How does a nanobody grip a largely helical surface where small side chains and an aromatic ring lie among charges of both signs? That is the problem posed by this site on a death-on-curing family toxin, part of a type II toxin-antitoxin system from Pseudomonadota. Every structure and outcome here is a prediction, untested by experiment.

The target: MHHKIETVEVEGNWYNTEKATDFVVSSFKELSIEEISNINKSYGGSHTLTDEIGTILANMSYRENFYDKIAVAIRDIAGRHLFNDGNKRTAQTVVEQLVNKNNMNLSPVQIRKVIDDVATGKLREIEDISRALKYEK

The starting nanobody, numbered sequentially along its chain: QVQLVESGGGLVQAGGSLRLSCTASGRLPSTYIMAWFRQAPGKEREFLATVPWGGASTYYMDSVKGRFTISRDKGKNTVYLQMDSLKPEDTAVYYCTADEPDSRAFAYWGQGTQVTVSS

The two are predicted to dock like this:
């Protein structure tokens, strides 16, 4: 099988983007349920609607790629409206903290752009959200 | 149409071990993710570990990594959680769950089994 190999710059380095292992984190640093809940409370939320924070963590665990994990967080918090209020800001802060904890480089402006596209339904699938996080158009 | 029945909970001393079992009724699609959650009194349910029913990488939250092991036996239609080096903070009701990946909430839950770790 032949792949079109593209490169992307991350932290001043160029990477092949077709391989599933390019962005695998061997020791992913996650946020706890309590940390995510507290972030949402700081933005005026008070409770989850129908979904559970623990299910988001489970959905993230299924993926090994950092950008896929972040895509899950954005989809489940902002796209699926996890909380009664503050979902976009919660998703933004959750992702920024994950980027920092895992020593990744992803600009807040790019995170915001992707969150807005997910919240409006312009991006829905994990693969598309992950690609949007990795690449500028 | 899947029922999950858990067993193996009980009282154990700190430092001890327990093995939880979760037997499914009916066929589990290979695409399902099997998971364990727990809920301590006054706390939200906490995700612990996953294993795909069809095989592949297991995953553990940091709080249990190195102490807990999730596994499955397809022949017995059963998922296990081996819990070693138990601590009082592991005291909780433990739930076995199953669903397709990326569900909003796991569709199938066992009734839960109590684990109590005494100091």
């Amino acid at each position: 099988m032949h792949h079109k190999i593209e490169t992307v710059e991350v932290e001043g380095n160029w990477y092949n983007t077709e391989k599933a292992t390019d962005f695998v984190v061997s020791s992913f640093k996650e946020l706890s349920i309590e940390e995510i809940s507290n972030i949402n409370k700081s933005y005026g939320g008070s409770h989850t609607l129908t979904d559970e924070i623990g299910t988001i963590l489970a959905n993230m665990s299924y993926r090994e790629n950092f950008y896929d994990k972040i895509a899950v967080a954005i989809r489940d918090i902002a796209g699926r409206h996890l909380f009664n209020d503050g979902n976009k800001r919660t998703a933004q802060t959750v992702v920024e903290q994950l980027v920092n904890k895992n020593n990744m480089n992803l600009s807040p402006v790019q995170i915001r752009k992707v969150i807005d596209d997910v919240a409006t339904g312009k991006l829905r699938e994990i693969e598309d959200i992950s690609r949007a996080l990795k690449y500028e158009k | 149409q899947v029922q999950l029945v858990e067993s193996g909970g009980g009282l154990v001393q700190a430092g001890g071990s327990l093995r939880l079992s979760c037997t499914a009724s009916g066929r589990l699609p290979s695409t399902y993710i099997m998971a364990w959650f727990r809920q301590a009194p006054g706390k939200e349910r906490e995700f612990l570990a996953t294993v795909p029913w069809g095989g592949a990488s297991t995953y553990y939250m940091d709080s249990v990594k190195g102490r807990f092991t999730i596994s499955r036996d397809k022949g017995k239609n059963t998922v296990y959680l081996q819990m070693d080096s138990l601590k009082p903070e592991d005291t909780a009701v433990y739930y076995c769950t199953a669903d397709e990946p990326d569900s909003r909430a796991f569709a199938y839950w066992g009734q839960g089994t109590q684990v109590t770790v005494s100091s």

The first round puts glutamine in place of the binder's Asp102, and the predicted verdict is severely detrimental. This CDR3 aspartate forms salt bridges with the target's Arg63 and Arg75, and backbone hydrogen bonds with Asn59 and Arg80. With the neutral amide no reliable pose emerges, suggesting that the charge matters.

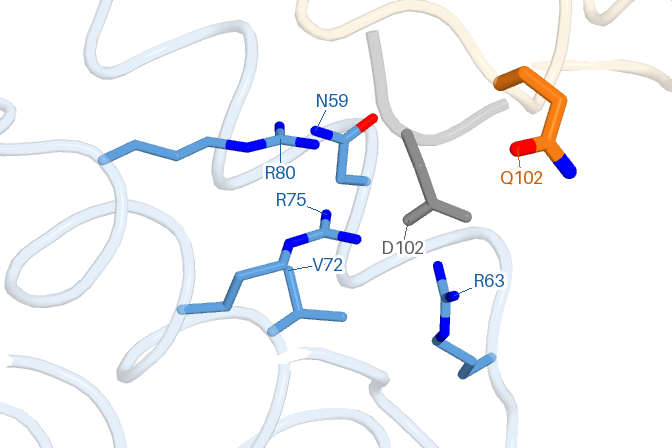
Glutamine in place of Asp102, overlaid on the earlier pose near target Arg63 and Arg75, with the old side chain gray, the new one orange and the target's residues blue. The close-ups each come from a single predicted structure, whose polar contacts are dashed; the description keeps to bonds found in a majority of the models.

With histidine in place of Asp102, the model reports greatly impaired binding. The pose is again uncertain. A mostly neutral ring is presumably a poor substitute for a carboxylate between arginines, and the starting design stands.

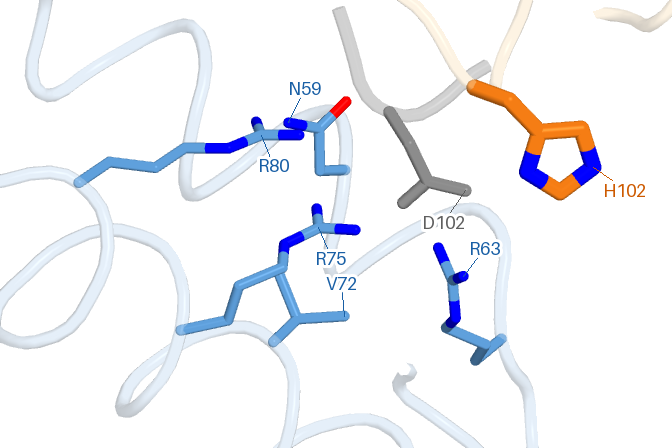
Histidine in place of Asp102, overlaid on the earlier pose near target Arg63 and Arg75.

If arginine goes in place of neighboring Ser103, the nanobody is predicted to bind far better. Both residues make the same backbone hydrogen bond to the target's Asn59, and framework Met61 picks up target Leu57. Those contacts hardly explain so large a gain, but this becomes the best design so far.

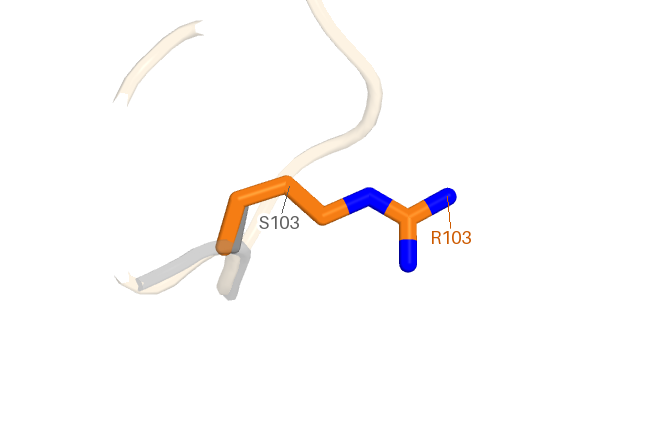
Arginine in place of Ser103, with no target residue near enough to draw.

Methionine in place of Asp99, also in CDR3, is expected to leave the complex about as strong. Where aspartate had no lasting contact, methionine rests against the target's Thr55 and Ala58. The pose shifts, though, and framework Phe47 loses target Gly54 and Ser61. Gains and losses may cancel, and the swap is set aside.

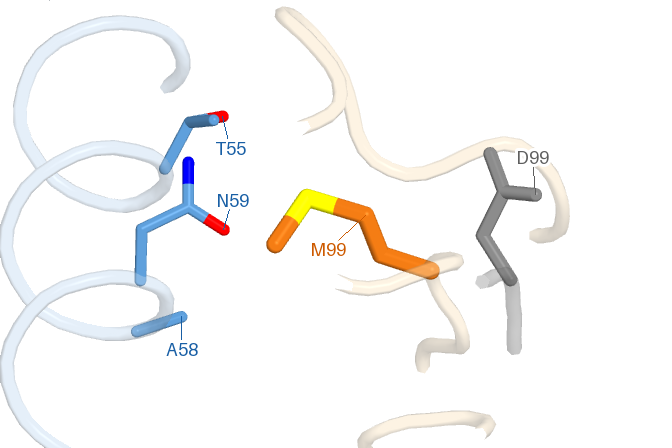
Methionine in place of Asp99, beside target Thr55 and Ala58.

For phenylalanine in place of Thr58 in CDR2, the computed verdict is detrimental. The threonine had no steady partner. The ring finds the target's Ala20 and Thr21, but the nanobody moves and its Thr50 loses target Tyr62, so the swap is dropped.

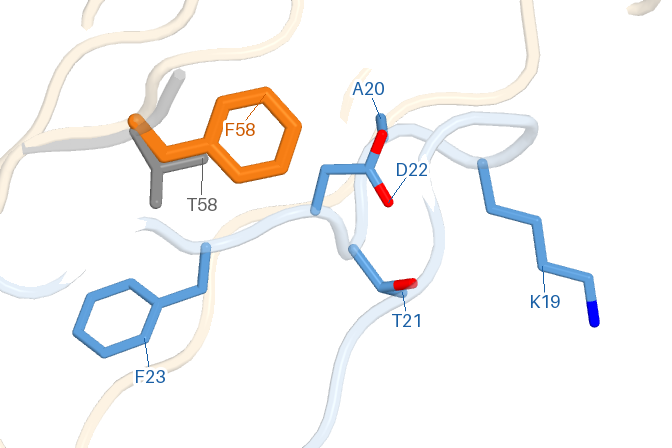
Phenylalanine in place of Thr58 near target Ala20 and Thr21, with the old binder overlaid on the new pose.

The next round puts arginine in place of Gly55, serine in place of Arg103, proline in place of Arg104 and serine in place of Ala105. The model returns much poorer binding, with no dependable pose. The set undoes the helpful Arg103, removes Arg104's salt bridge to target Asp51 and constrains CDR3 with a proline, so blame cannot be assigned to any one swap.

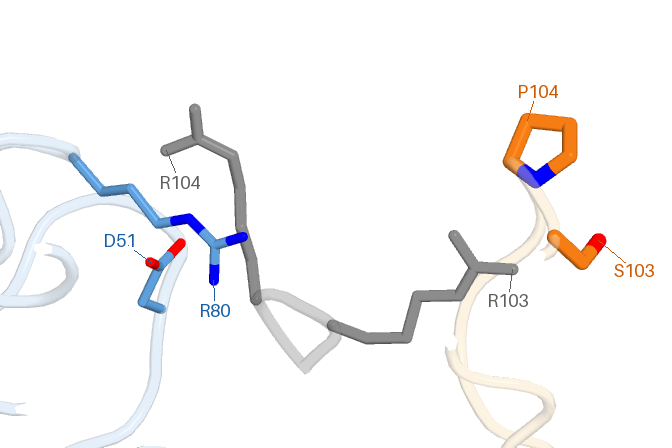
Proline in place of Arg104 and serine in place of Arg103, overlaid on the earlier pose near target Asp51 and Arg80.

If arginine alone goes in place of Gly55 in CDR2, the nanobody is predicted to bind worse. The glycine had no regular contact, and the arginine only grazes the target's Tyr62. Meanwhile, framework Arg45 loses its salt bridge to target Glu52. The Arg103 design remains the best so far.

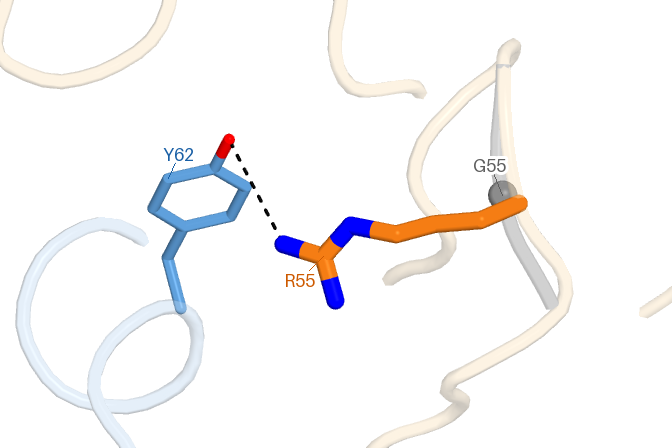
Arginine in place of Gly55 near target Tyr62, with the old binder overlaid on the new pose.

Together, arginine in place of Gly55, phenylalanine in place of Tyr59, methionine in place of Asp99 and threonine in place of Arg104 are expected to strengthen the complex. In a shifted pose, Arg55 lies against the target's Tyr62, hydrogen-bonds to its backbone and pairs with Glu64. Phe59 trades a hydrogen bond to target Glu30 for packing, and Met99 meets target Thr55.

Thr104 gives up the salt bridge to target Asp51 but still touches Arg80, without setting a positive charge beside it. Neither Arg55 nor Met99 helped alone, so the benefit may depend on the combination. All four are carried forward.

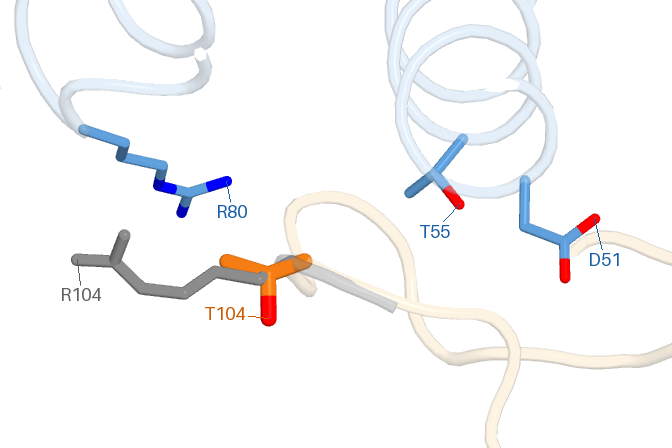
Threonine in place of Arg104, with target Asp51, Thr55 and Arg80.

On this new background, phenylalanine in place of Thr58 is judged detrimental by the model. The previously idle position now reaches the target's Phe23 and Val24 and makes a backbone hydrogen bond with Ser26. Again the pose moves, suggesting that the ring draws the nanobody away from a better fit. Thr58 stays.

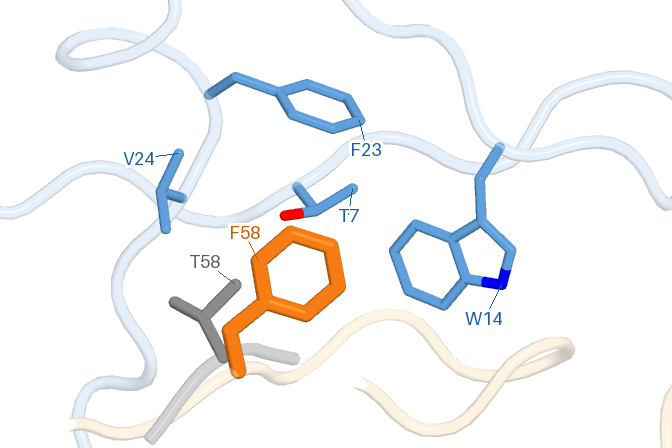
Phenylalanine in place of Thr58 near target Phe23 and Val24, with the old binder overlaid on the new pose.

With isoleucine in place of Pro52 in CDR2, the model reports improved binding. Both residues lean on the target's Tyr62, but the binder's Thr50 now touches target Ala58 and hydrogen-bonds to Ser61. A branched hydrophobic side chain, free of proline's backbone constraint, may let the loop settle more snugly. This is now the best design so far.

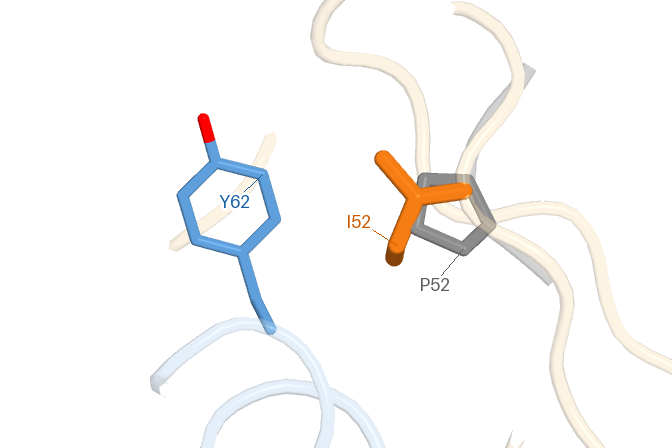
Isoleucine in place of Pro52, beside target Tyr62.

If we put serine in place of Pro29, proline in place of Ile52, tyrosine in place of Phe59 and alanine in place of Arg103, predicted binding is worse. Position 29 stays clear of the target, Tyr59 regains its hydrogen bond to target Glu30, and Ala103 keeps the backbone bond to Asn59. The binder's Thr50 loses both new contacts, consistent with reverting Ile52, though the four effects cannot be separated. None is kept.

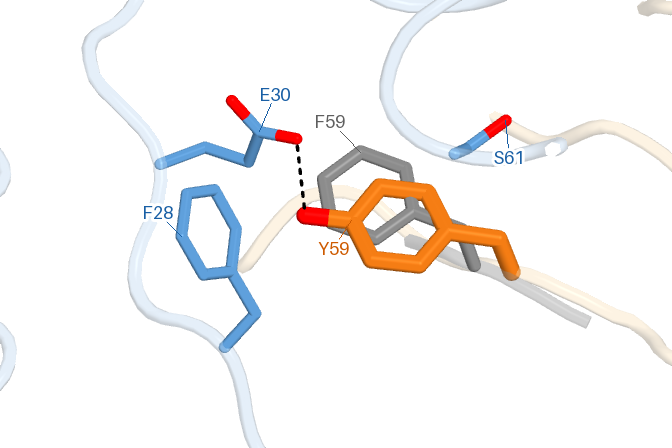
Tyrosine in place of Phe59, with target Phe28, Glu30 and Ser61.

Tyrosine in place of Asp102 is expected to weaken the complex. It preserves the backbone hydrogen bonds, nestles against the target's Asn59, Tyr62, Arg63 and Val72, and hydrogen-bonds to Arg63. Both salt bridges disappear, however, and the extra packing apparently cannot repay them. Asp102 stays.

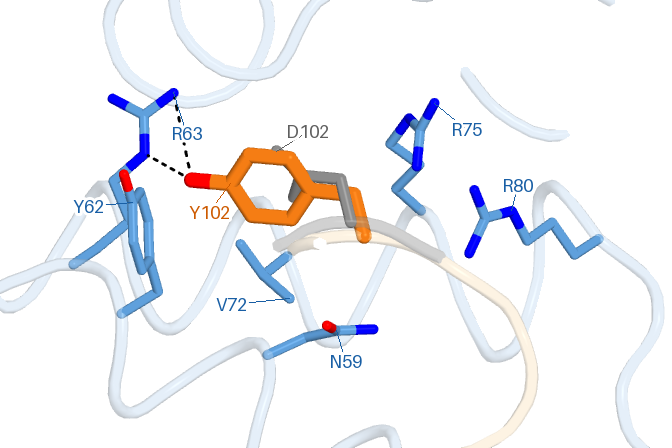
Tyrosine in place of Asp102, among target Asn59, Tyr62, Arg63, Val72 and Arg75.

For tyrosine in place of Phe106 in CDR3, the predicted verdict is inconsequential. The ring still covers the target's Thr55 and Ala58 and adds a hydrogen bond to the Gly54 backbone. Losses elsewhere, including binder Arg55's packing against target Tyr62, may offset that, and Phe106 is retained.

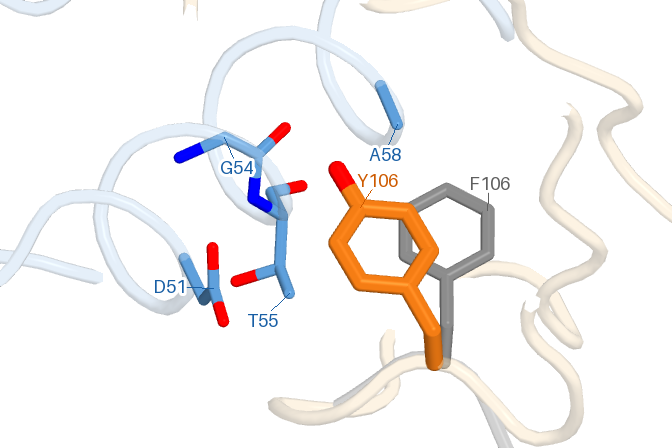
Tyrosine in place of Phe106, beside target Gly54, Thr55 and Ala58.

With tyrosine in place of Arg55, tyrosine in place of Pro101, glycine in place of Asp102 and valine in place of Ala105, modelled binding is severely impaired. No trustworthy pose remains. The set removes the charges that paired with the target's Glu64, Arg63 and Arg75, and replaces a proline resting on Tyr62. Losing Asp102 is a plausible contributor, but the swaps are discarded as a group.

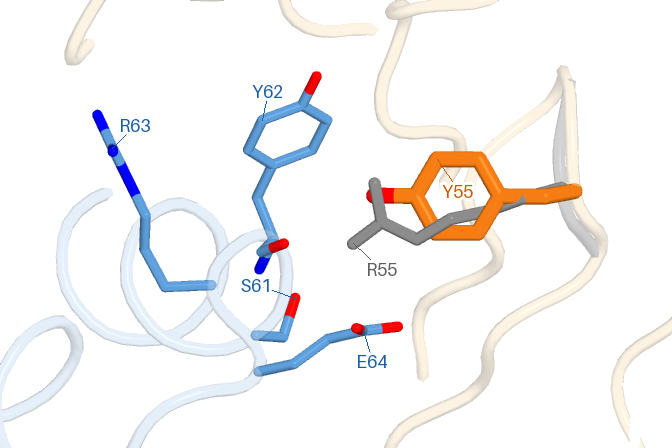
Tyrosine in place of Arg55, overlaid on the earlier pose near target Tyr62 and Glu64.

If the binder takes leucine in place of Thr50, leucine in place of Ile52, isoleucine in place of Phe59 and tyrosine in place of Phe106, it is predicted to bind far worse. Leu50 cannot keep threonine's hydrogen bond to target Ser61, and Ile59 leaves Glu30 and Ser61. All three aliphatic newcomers gather on target Ala58, while Tyr106 trades its packing for a hydrogen bond to target Thr55. The pose shifts and framework Arg45 loses its salt bridge to target Asp51, perhaps because the helix face is overcrowded.

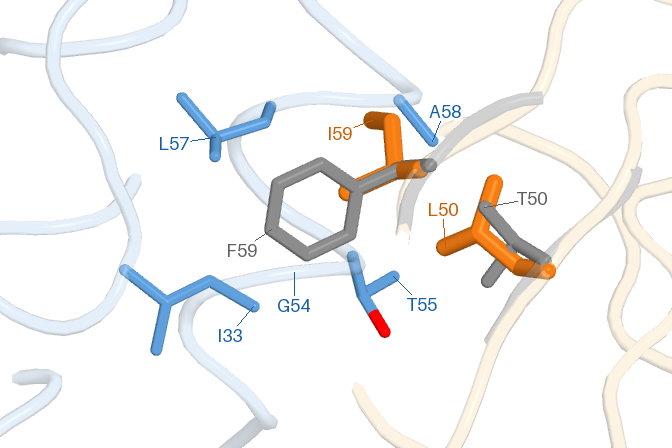
Isoleucine in place of Phe59 and leucine in place of Thr50 near target Gly54, Leu57 and Ala58, with the old binder overlaid on the new pose.

The best design overall carries Ile52, Arg55, Phe59, Met99, Arg103 and Thr104. It has a confidently modelled interface and is predicted to bind far better than the start.

Its sequence: QVQLVESGGGLVQAGGSLRLSCTASGRLPSTYIMAWFRQAPGKEREFLATVIWGRASTFYMDSVKGRFTISRDKGKNTVYLQMDSLKPEDTAVYYCTAMEPDRTAFAYWGQGTQVTVSS

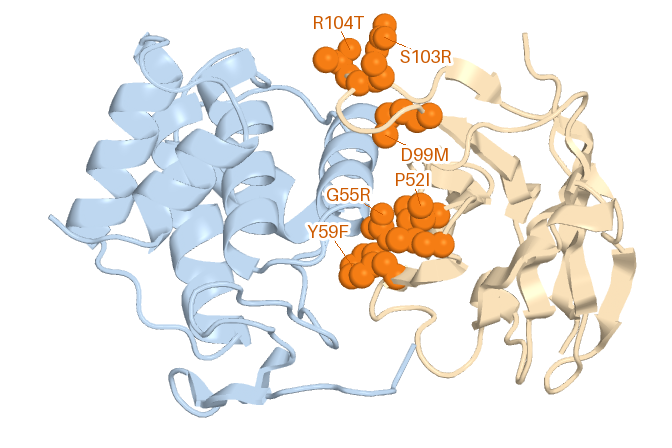
The final complex, with the target pale blue, the binder pale orange and side chains that differ from the start shown as orange spheres.

The predictions favor a binder with aspartate at 102, facing the target's Arg63 and Arg75, and arginine at 103, although the contacts leave that preference unexplained. They favor nonpolar cover for the target's Gly54, Thr55, Leu57 and Ala58, supplied by the binder's Phe37, Phe47, Met99 and Phe106, with tyrosine tolerated at 106. Target Tyr62 suits hydrophobic neighbors such as the binder's Ile33, Ile52 and Pro101, while a small hydroxyl side chain at binder position 50 reaches Ser61. Arginine at 55, paired with target Glu64, is favored only in company with Phe59, Met99 and Thr104.

The predictions argue against uncharged replacements at 102, phenylalanine at 58 and piling aliphatic side chains onto the helix together. Extra contacts count for little here when they come at the expense of the aspartate's salt bridges or a well-seated pose.